# Fitting a minibinder to a poppy FBD domain

The surface this binder covers joins a helix, an exposed β-strand and their neighboring loops on an FBD domain-containing protein from Papaver. Every structure and binding effect described here is computed, not measured.

Target sequence: MKRGNPSSSSSSDRDEELTNRLFSSFPYLESLIVKVSHNPFPEINLNVSLPKLKYFEFDSRVYYDSSGEVKLHAPSLSSFIFRSYMSTNFTLTNLSSLATADIKMRCMRIRSQVPEICARALGLLRGIHNVEVLTLNHNFLEVVFDPDDIGDNWDAGLSLPSRMCHLKIADIKGLRGNAIELKFLELLLKHATVLEKVVLTSYSTEQDLEREKRMTRFSEMLLTFPTTSKKIIILLKF

Starting 67-residue minibinder: MYSKSLAEAFEALAELLLKNDDKDFKKEARKLILDFNDDGGASFKVKFDRDDDDEEEEIRIREREER

The binder's first helix lies against the target helix around Leu18 and Leu22, and its first strand pairs with target residues 30 to 37. Each candidate adds mutations to the template, the best design so far, and is compared with it. Mutations always refer to the binder.

## Leu18Ile + Phe25Leu + Lys26Arg

Binder Leu18 touches target Arg21, Phe25 grazes target Phe26, and Lys26 meets target Ser25. What do similar side chains do here?

The mutations are predicted to be harmless, and the template stays. Arginine keeps the Ser25 contact while the other two lose theirs, which suggests those matter little.

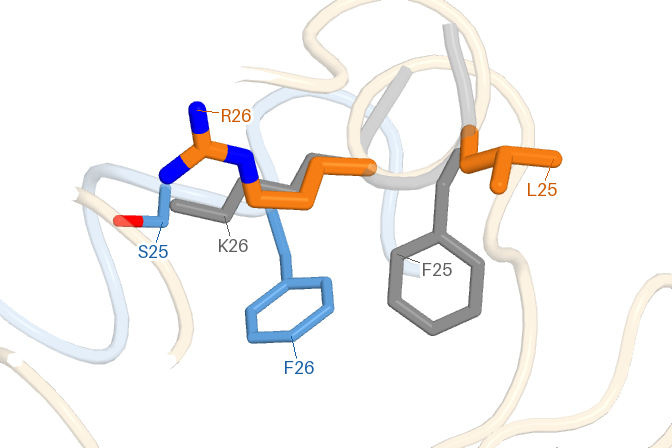
Lys26Arg and Phe25Leu near target Ser25 and Phe26, with old side chains gray, new ones orange and target residues blue. Each close-up shows one of several predicted models, with close polar atoms joined by dashes; the discussion ignores those that don't recur across predictions.

## Glu11Asp + Leu18Ser + Leu34Lys

Binder Glu11 and Leu18 touch target Leu18 and Arg21 respectively, while Leu34 rests against target Phe23, Leu32 and Val34. How does this trio fare?

It scores far below the template, with no reliable binding arrangement. Lysine's charge among oily residues is the likeliest cause, though it is not tested alone.

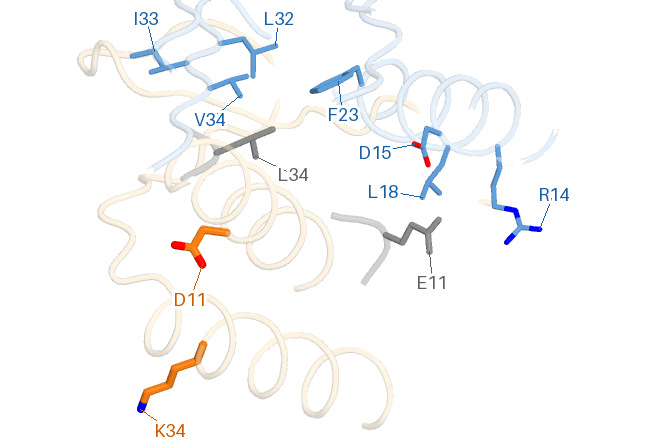
Leu34Lys and Glu11Asp, overlaid on the template's pose, with target Arg14, Leu18, Phe23, Leu32 and Val34.

## Ser5Glu + Ala14Ile + Asp52Gly

Of these binder residues, only Ser5 steadily touches the target, at Phe41. What follows from replacing all three?

The candidate scores level with the template and is set aside. Binder Ile14 reaches target Leu22, and binder Tyr2 meets Phe41 in place of residue 5, without net benefit.

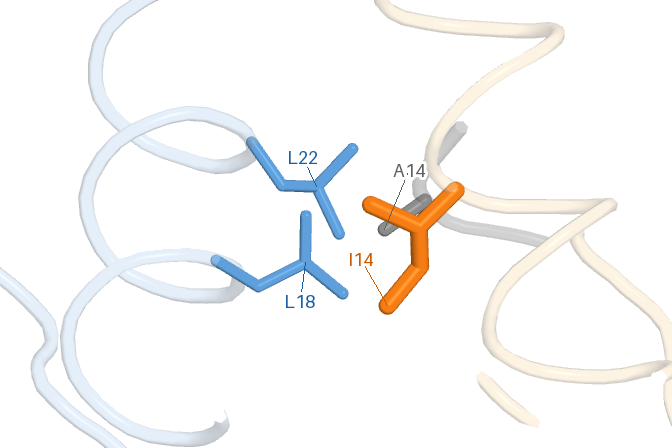
Ala14Ile beside target Leu18 and Leu22.

## Phe25Val + Ala29Leu + Leu32Val

Binder Phe25 and Ala29 border target Phe26, and binder Leu32 sits against target Phe23, Leu29 and Leu32. What does redistributing their bulk do?

The change is predicted to be harmless, leaving the template in place. Valine at 32 loses target Phe23, while leucine at 29 gains target Leu29, perhaps compensating.

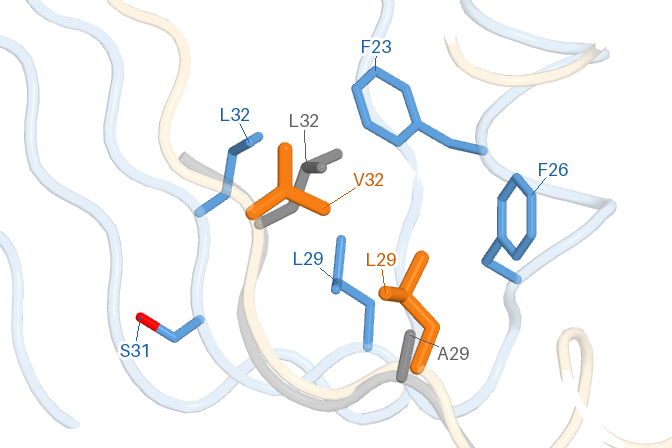
Leu32Val and Ala29Leu against target Phe23, Phe26, Leu29 and Leu32.

## Arg30Met + Lys31His + Asp35Glu

Along the paired strands, binder Arg30 touches target Tyr28 and Glu30, Lys31 touches target Ser31, and Asp35 skims target Lys35. How do the replacements compare?

They are predicted to be very harmful, and no dependable pose emerges. Losing positive charge near target Glu30 may be responsible, but the mutations cannot be separated.

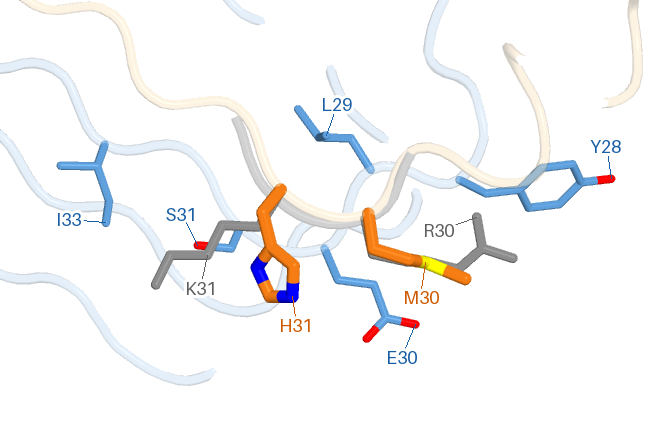
Arg30Met and Lys31His near target Tyr28, Glu30 and Ser31.

## Leu17Phe + Leu18Tyr + Asn37Gln

Binder Leu17 contacts target Leu22 and Phe26, Leu18 contacts target Arg21, and Asn37 brushes target Ser37. What happens when all three grow?

The predicted effect is neutral, so the template stands. Phenylalanine keeps both hydrophobic partners, apparently finding room, while tyrosine makes no lasting contact.

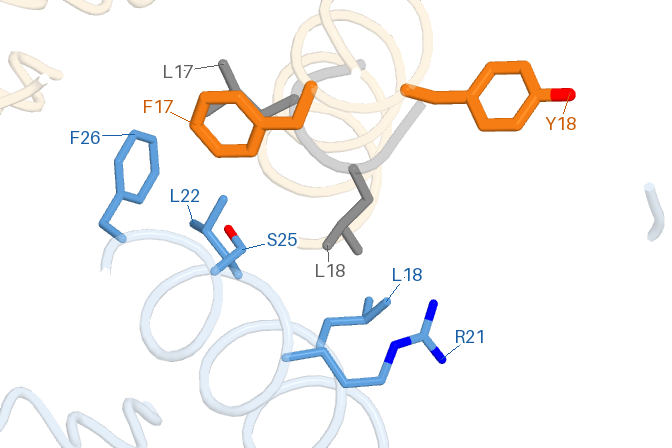
Leu17Phe and Leu18Tyr near target Arg21, Leu22 and Phe26.

## Ala7Thr + Phe44Met

Neither Ala7, in the binder's first helix, nor Phe44, in its second strand, holds a steady target contact. Does mutating them matter?

The pair is predicted to be helpful and enters the template. Thr7 lightly touches target Glu43, and Met44 target Leu22. Such faint contacts do not clearly explain the gain.

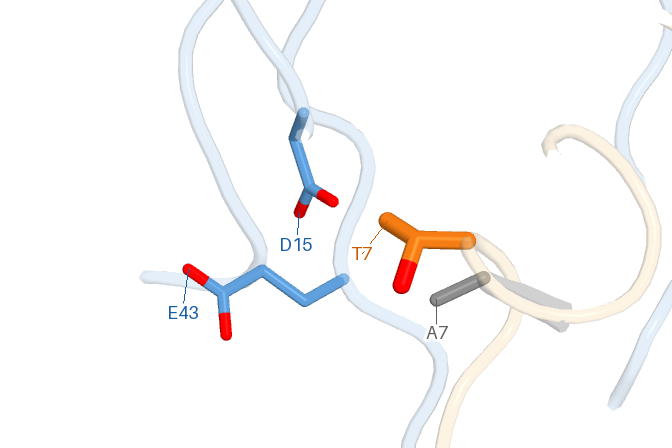
Ala7Thr near target Asp15 and Glu43.

## Leu18Asn + Leu32Ile

Binder Leu18 leans on target Arg21, and binder Leu32 on target Phe23, Leu29 and Leu32. What do an amide and a β-branched isomer bring?

Predicted binding is about unchanged, and neither is kept. Asparagine loses Arg21, while isoleucine trades Phe23 for target Phe26 and preserves strand pairing, apparently an acceptable hydrophobic substitute.

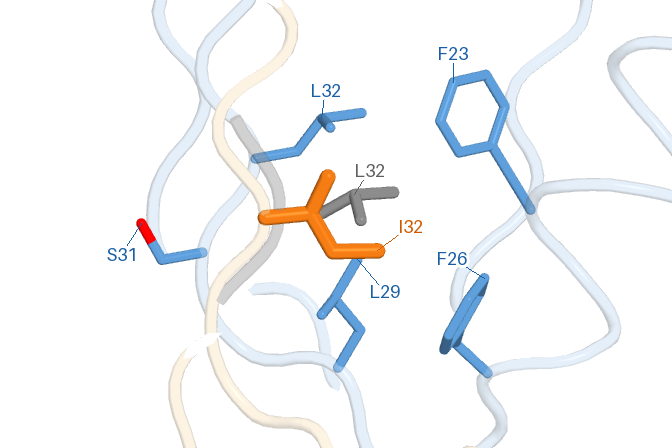
Leu32Ile among target Phe23, Phe26, Leu29 and Leu32.

## Lys31Tyr + Asp35Thr + Gly40Lys

Binder Lys31 meets target Ser31, while Asp35 and Gly40 graze target Lys35 and His38. Where does this candidate land?

It scores below the template. Tyr31 and Thr35 keep their partners, Lys40 has none, and binder Leu34 loses target Val34. Replacing a flexible glycine may disturb the strands, but the cause is unresolved.

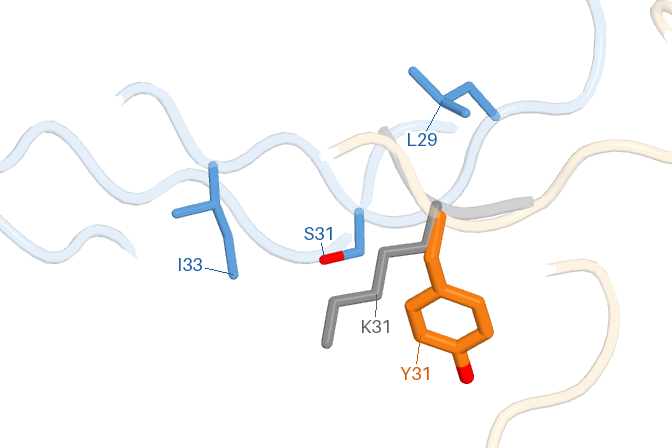
Lys31Tyr beside target Leu29, Ser31 and Ile33.

## Thr7His + Ala14Leu + Lys31Thr

Binder Thr7 skims target Glu43, Ala14 touches target Leu18 and Leu22, and Lys31 touches target Ser31. What is the combined effect?

The set is predicted to be harmless and is not adopted. His7 hydrogen-bonds to target Arg14 and Asp15, but binder residues 14 and 17 both lose Leu22, possibly cancelling any gain.

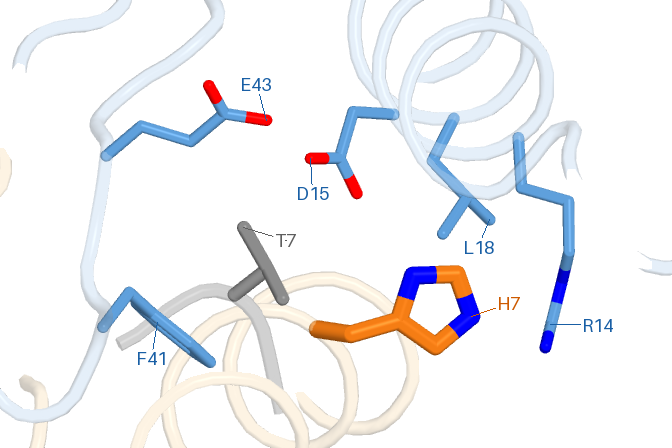
Thr7His near target Arg14, Asp15 and Leu18.

## Phe10Tyr + Asp35Thr + Ala42Ile

Binder Phe10 lies against target Thr19, Leu22 and Leu46, Asp35 grazes target Lys35, and Ala42 has no steady partner. How does the interface respond?

This candidate scores above the template and replaces it. Tyr10 hydrogen-bonds to the backbone of target Asn45 and touches target Asp15, Leu18, Thr19 and Leu46. Its hydroxyl plausibly anchors the helix, though Thr35, now closer against Lys35, or Ile42 may contribute.

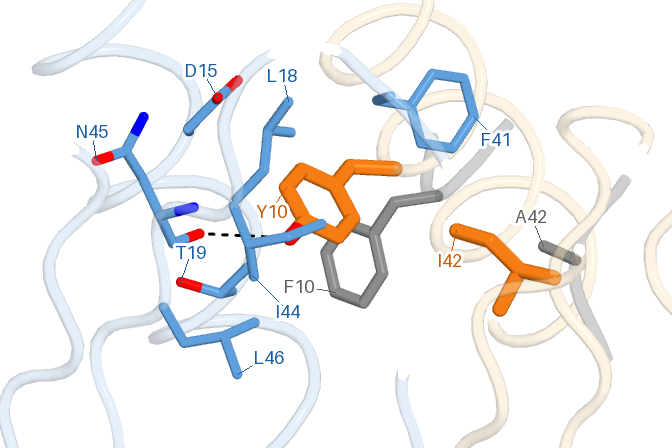
Phe10Tyr and Ala42Ile, the old binder overlaid on the new pose, with target Asp15, Thr19, Phe41, Asn45 and Leu46.

## Leu32Phe + Phe36Ala + Gly40Ile

Binder Leu32 contacts target Phe23, Phe26, Leu29 and Leu32. Binder Phe36 covers target Val34, Val36 and Ile44, and Gly40 brushes target Phe41. What comes of this reshaping?

The result scores far below the template. The binder shifts, phenylalanine at 32 loses target Phe23 and Leu32, and Ala36 retains only backbone bonds. Strand pairing seems insufficient without well-fitted side chains.

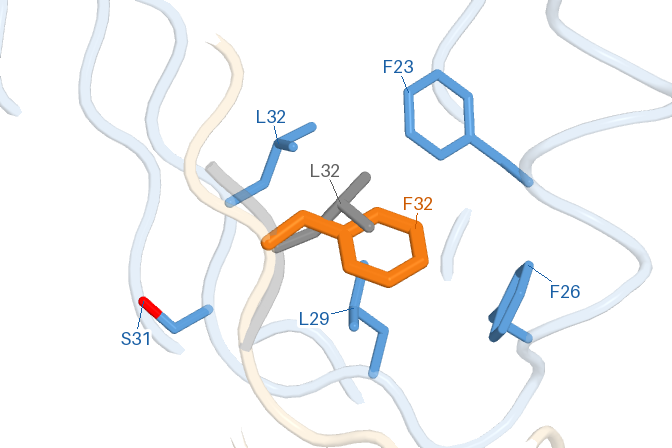
Leu32Phe with target Phe23, Phe26, Leu29 and Leu32.

## Tyr10Phe + Ala29Leu + Ile33Leu

Binder Tyr10 bonds to target Asn45, Ala29 touches target Phe26, and Ile33 faces target Ile33. Which way does the prediction move?

The mutations are predicted to be harmful. Although both leucines gain contacts, the pose shifts and Phe10, lacking the hydrogen bond, settles against target Leu22 and Phe23. This supports an anchoring role for the hydroxyl without isolating it.

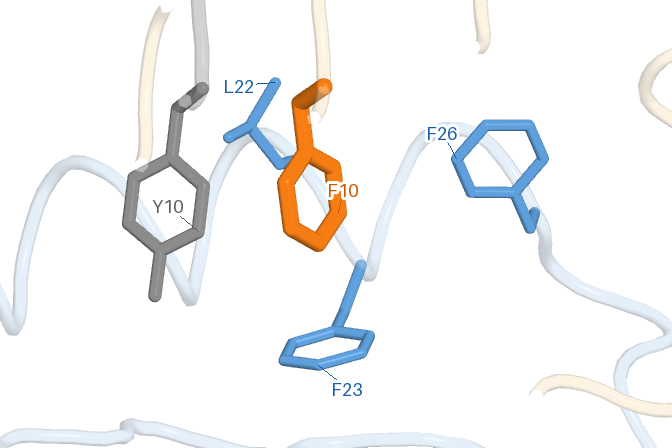
Tyr10Phe, the old binder overlaid on the new pose, with target Leu22, Phe23 and Phe26.

## Leu32Glu + Asp38Leu

Binder Leu32 occupies the hydrophobic patch around target Phe23, and Asp38 hydrogen-bonds to target Ser37 and His38. What if the two exchange character?

A very harmful effect is predicted, with no trustworthy placement. Glutamate would bury a charge, and leucine cannot make aspartate's side-chain hydrogen bonds. Either could be costly.

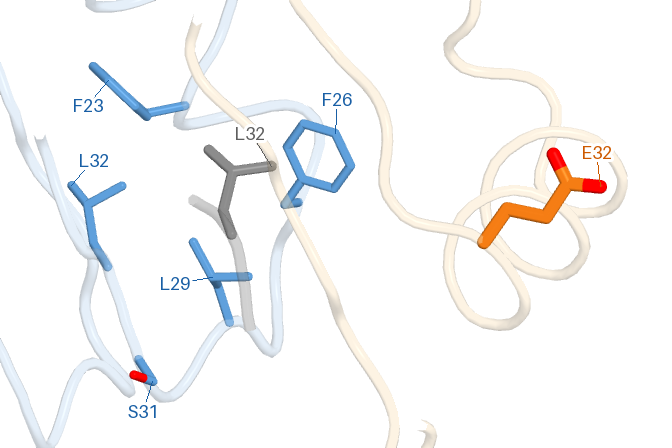
Leu32Glu, overlaid on the template's pose, with target Phe23, Phe26, Leu29 and Leu32.

## Leu13Ala + Arg30Gln + Leu32Lys

Binder Leu13 touches target Leu22, Arg30 lies along target Glu30, and Leu32 fills the patch by target Phe23. How does this combination score?

It falls far below the template and finds no convincing pose. The patch probably rejects positive charge too, although the other mutations may add to the loss.

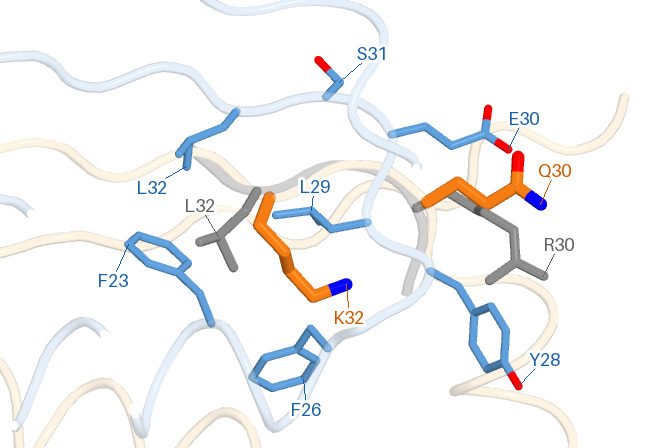
Leu32Lys and Arg30Gln near target Phe23, Phe26, Leu29 and Glu30.

## Leu17Arg + Leu32Ser

Binder Leu17 and Leu32 both contact target Phe26, with Leu17 also reaching target Leu22. What do arginine and serine do in their places?

They are predicted to be very harmful, leaving the pose uncertain. Serine would leave the patch poorly filled, and arginine would bring charge to an oily surface.

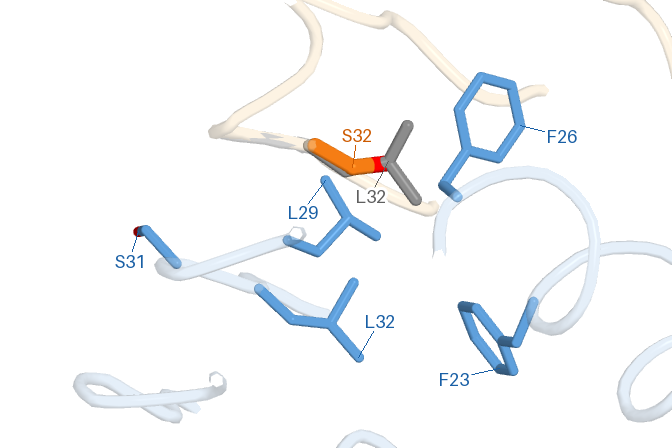
Leu32Ser facing target Phe23, Phe26, Leu29 and Leu32.

## Leu17Val + Lys27Asp + Leu32Ile

Binder Leu17 touches target Leu22 and Phe26, Lys27 touches target Tyr28, and Leu32 sits in the Phe23 patch. What is the outcome here?

Together the mutations are predicted to be helpful, and they join the template. All three keep their partners, and binder Phe25 gains target Phe26. The β-branched residues may fit more snugly, but isoleucine appeared earlier without benefit, so credit is uncertain.

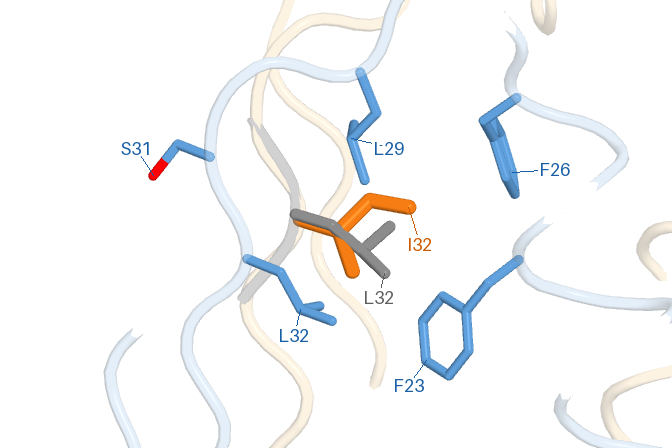
Leu32Ile against target Phe23, Phe26, Leu29 and Leu32.

## Ala14Ile + Lys26Thr + Lys47Glu

Binder Ala14 grazes target Leu18 and Leu22, Lys26 touches target Ser25 and Phe26, and Lys47 has no steady partner. How does this set compare?

It scores about even, and the template remains. Thr26 keeps both contacts and Ile14 presses closer, but binder Ile32 loses target Phe23, perhaps offsetting that.

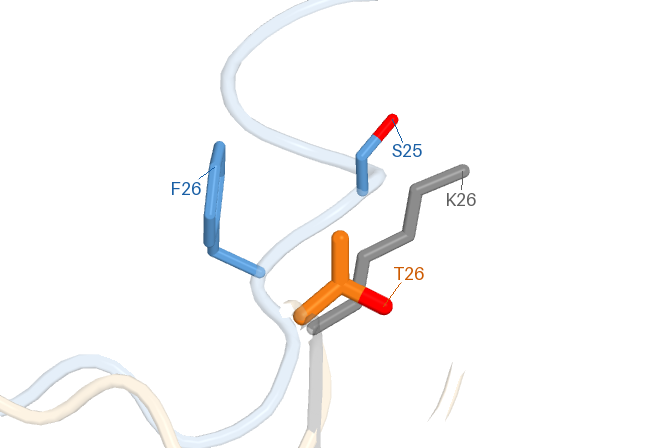
Lys26Thr beside target Ser25 and Phe26.

## The resulting design

The best design carries Ala7Thr + Phe10Tyr + Leu17Val + Lys27Asp + Leu32Ile + Asp35Thr + Ala42Ile + Phe44Met. It scores far above the start, with a confidently predicted interface.

Final sequence: MYSKSLTEAYEALAELVLKNDDKDFKDEARKIILTFNDDGGISMKVKFDRDDDDEEEEIRIREREER

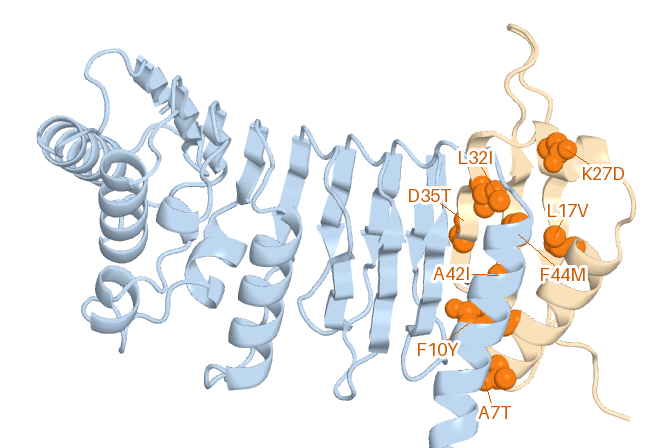
The final complex, with the target pale blue, the binder pale orange and side chains that differ from the start as orange spheres.

## What this target wants

The predictions favor a binder strand, residues 30 to 36, paired with the target's exposed strand and backed by hydrophobic side chains. Binder position 32 suits isoleucine, leucine or valine against target Phe23, Phe26, Leu29 and Leu32. They also favor keeping Leu34, Phe36 over target Val34, Val36 and Ile44, and Asp38 bonded to the adjoining target loop.

On the binder's helix, they favor Tyr10 reaching the target Asn45 backbone, Thr7 bonding to target Asp15, and hydrophobic residues at 13 and 17 against target Leu22. Binder positions 14, 18, 25 and 26 appear tolerant.

They argue against polar, charged or aromatic residues at binder position 32, charge at 17 or 34, shrinking Phe36, and replacing Arg30 or Gly40. Each warning rests on combined mutations, with the most consistent evidence at position 32.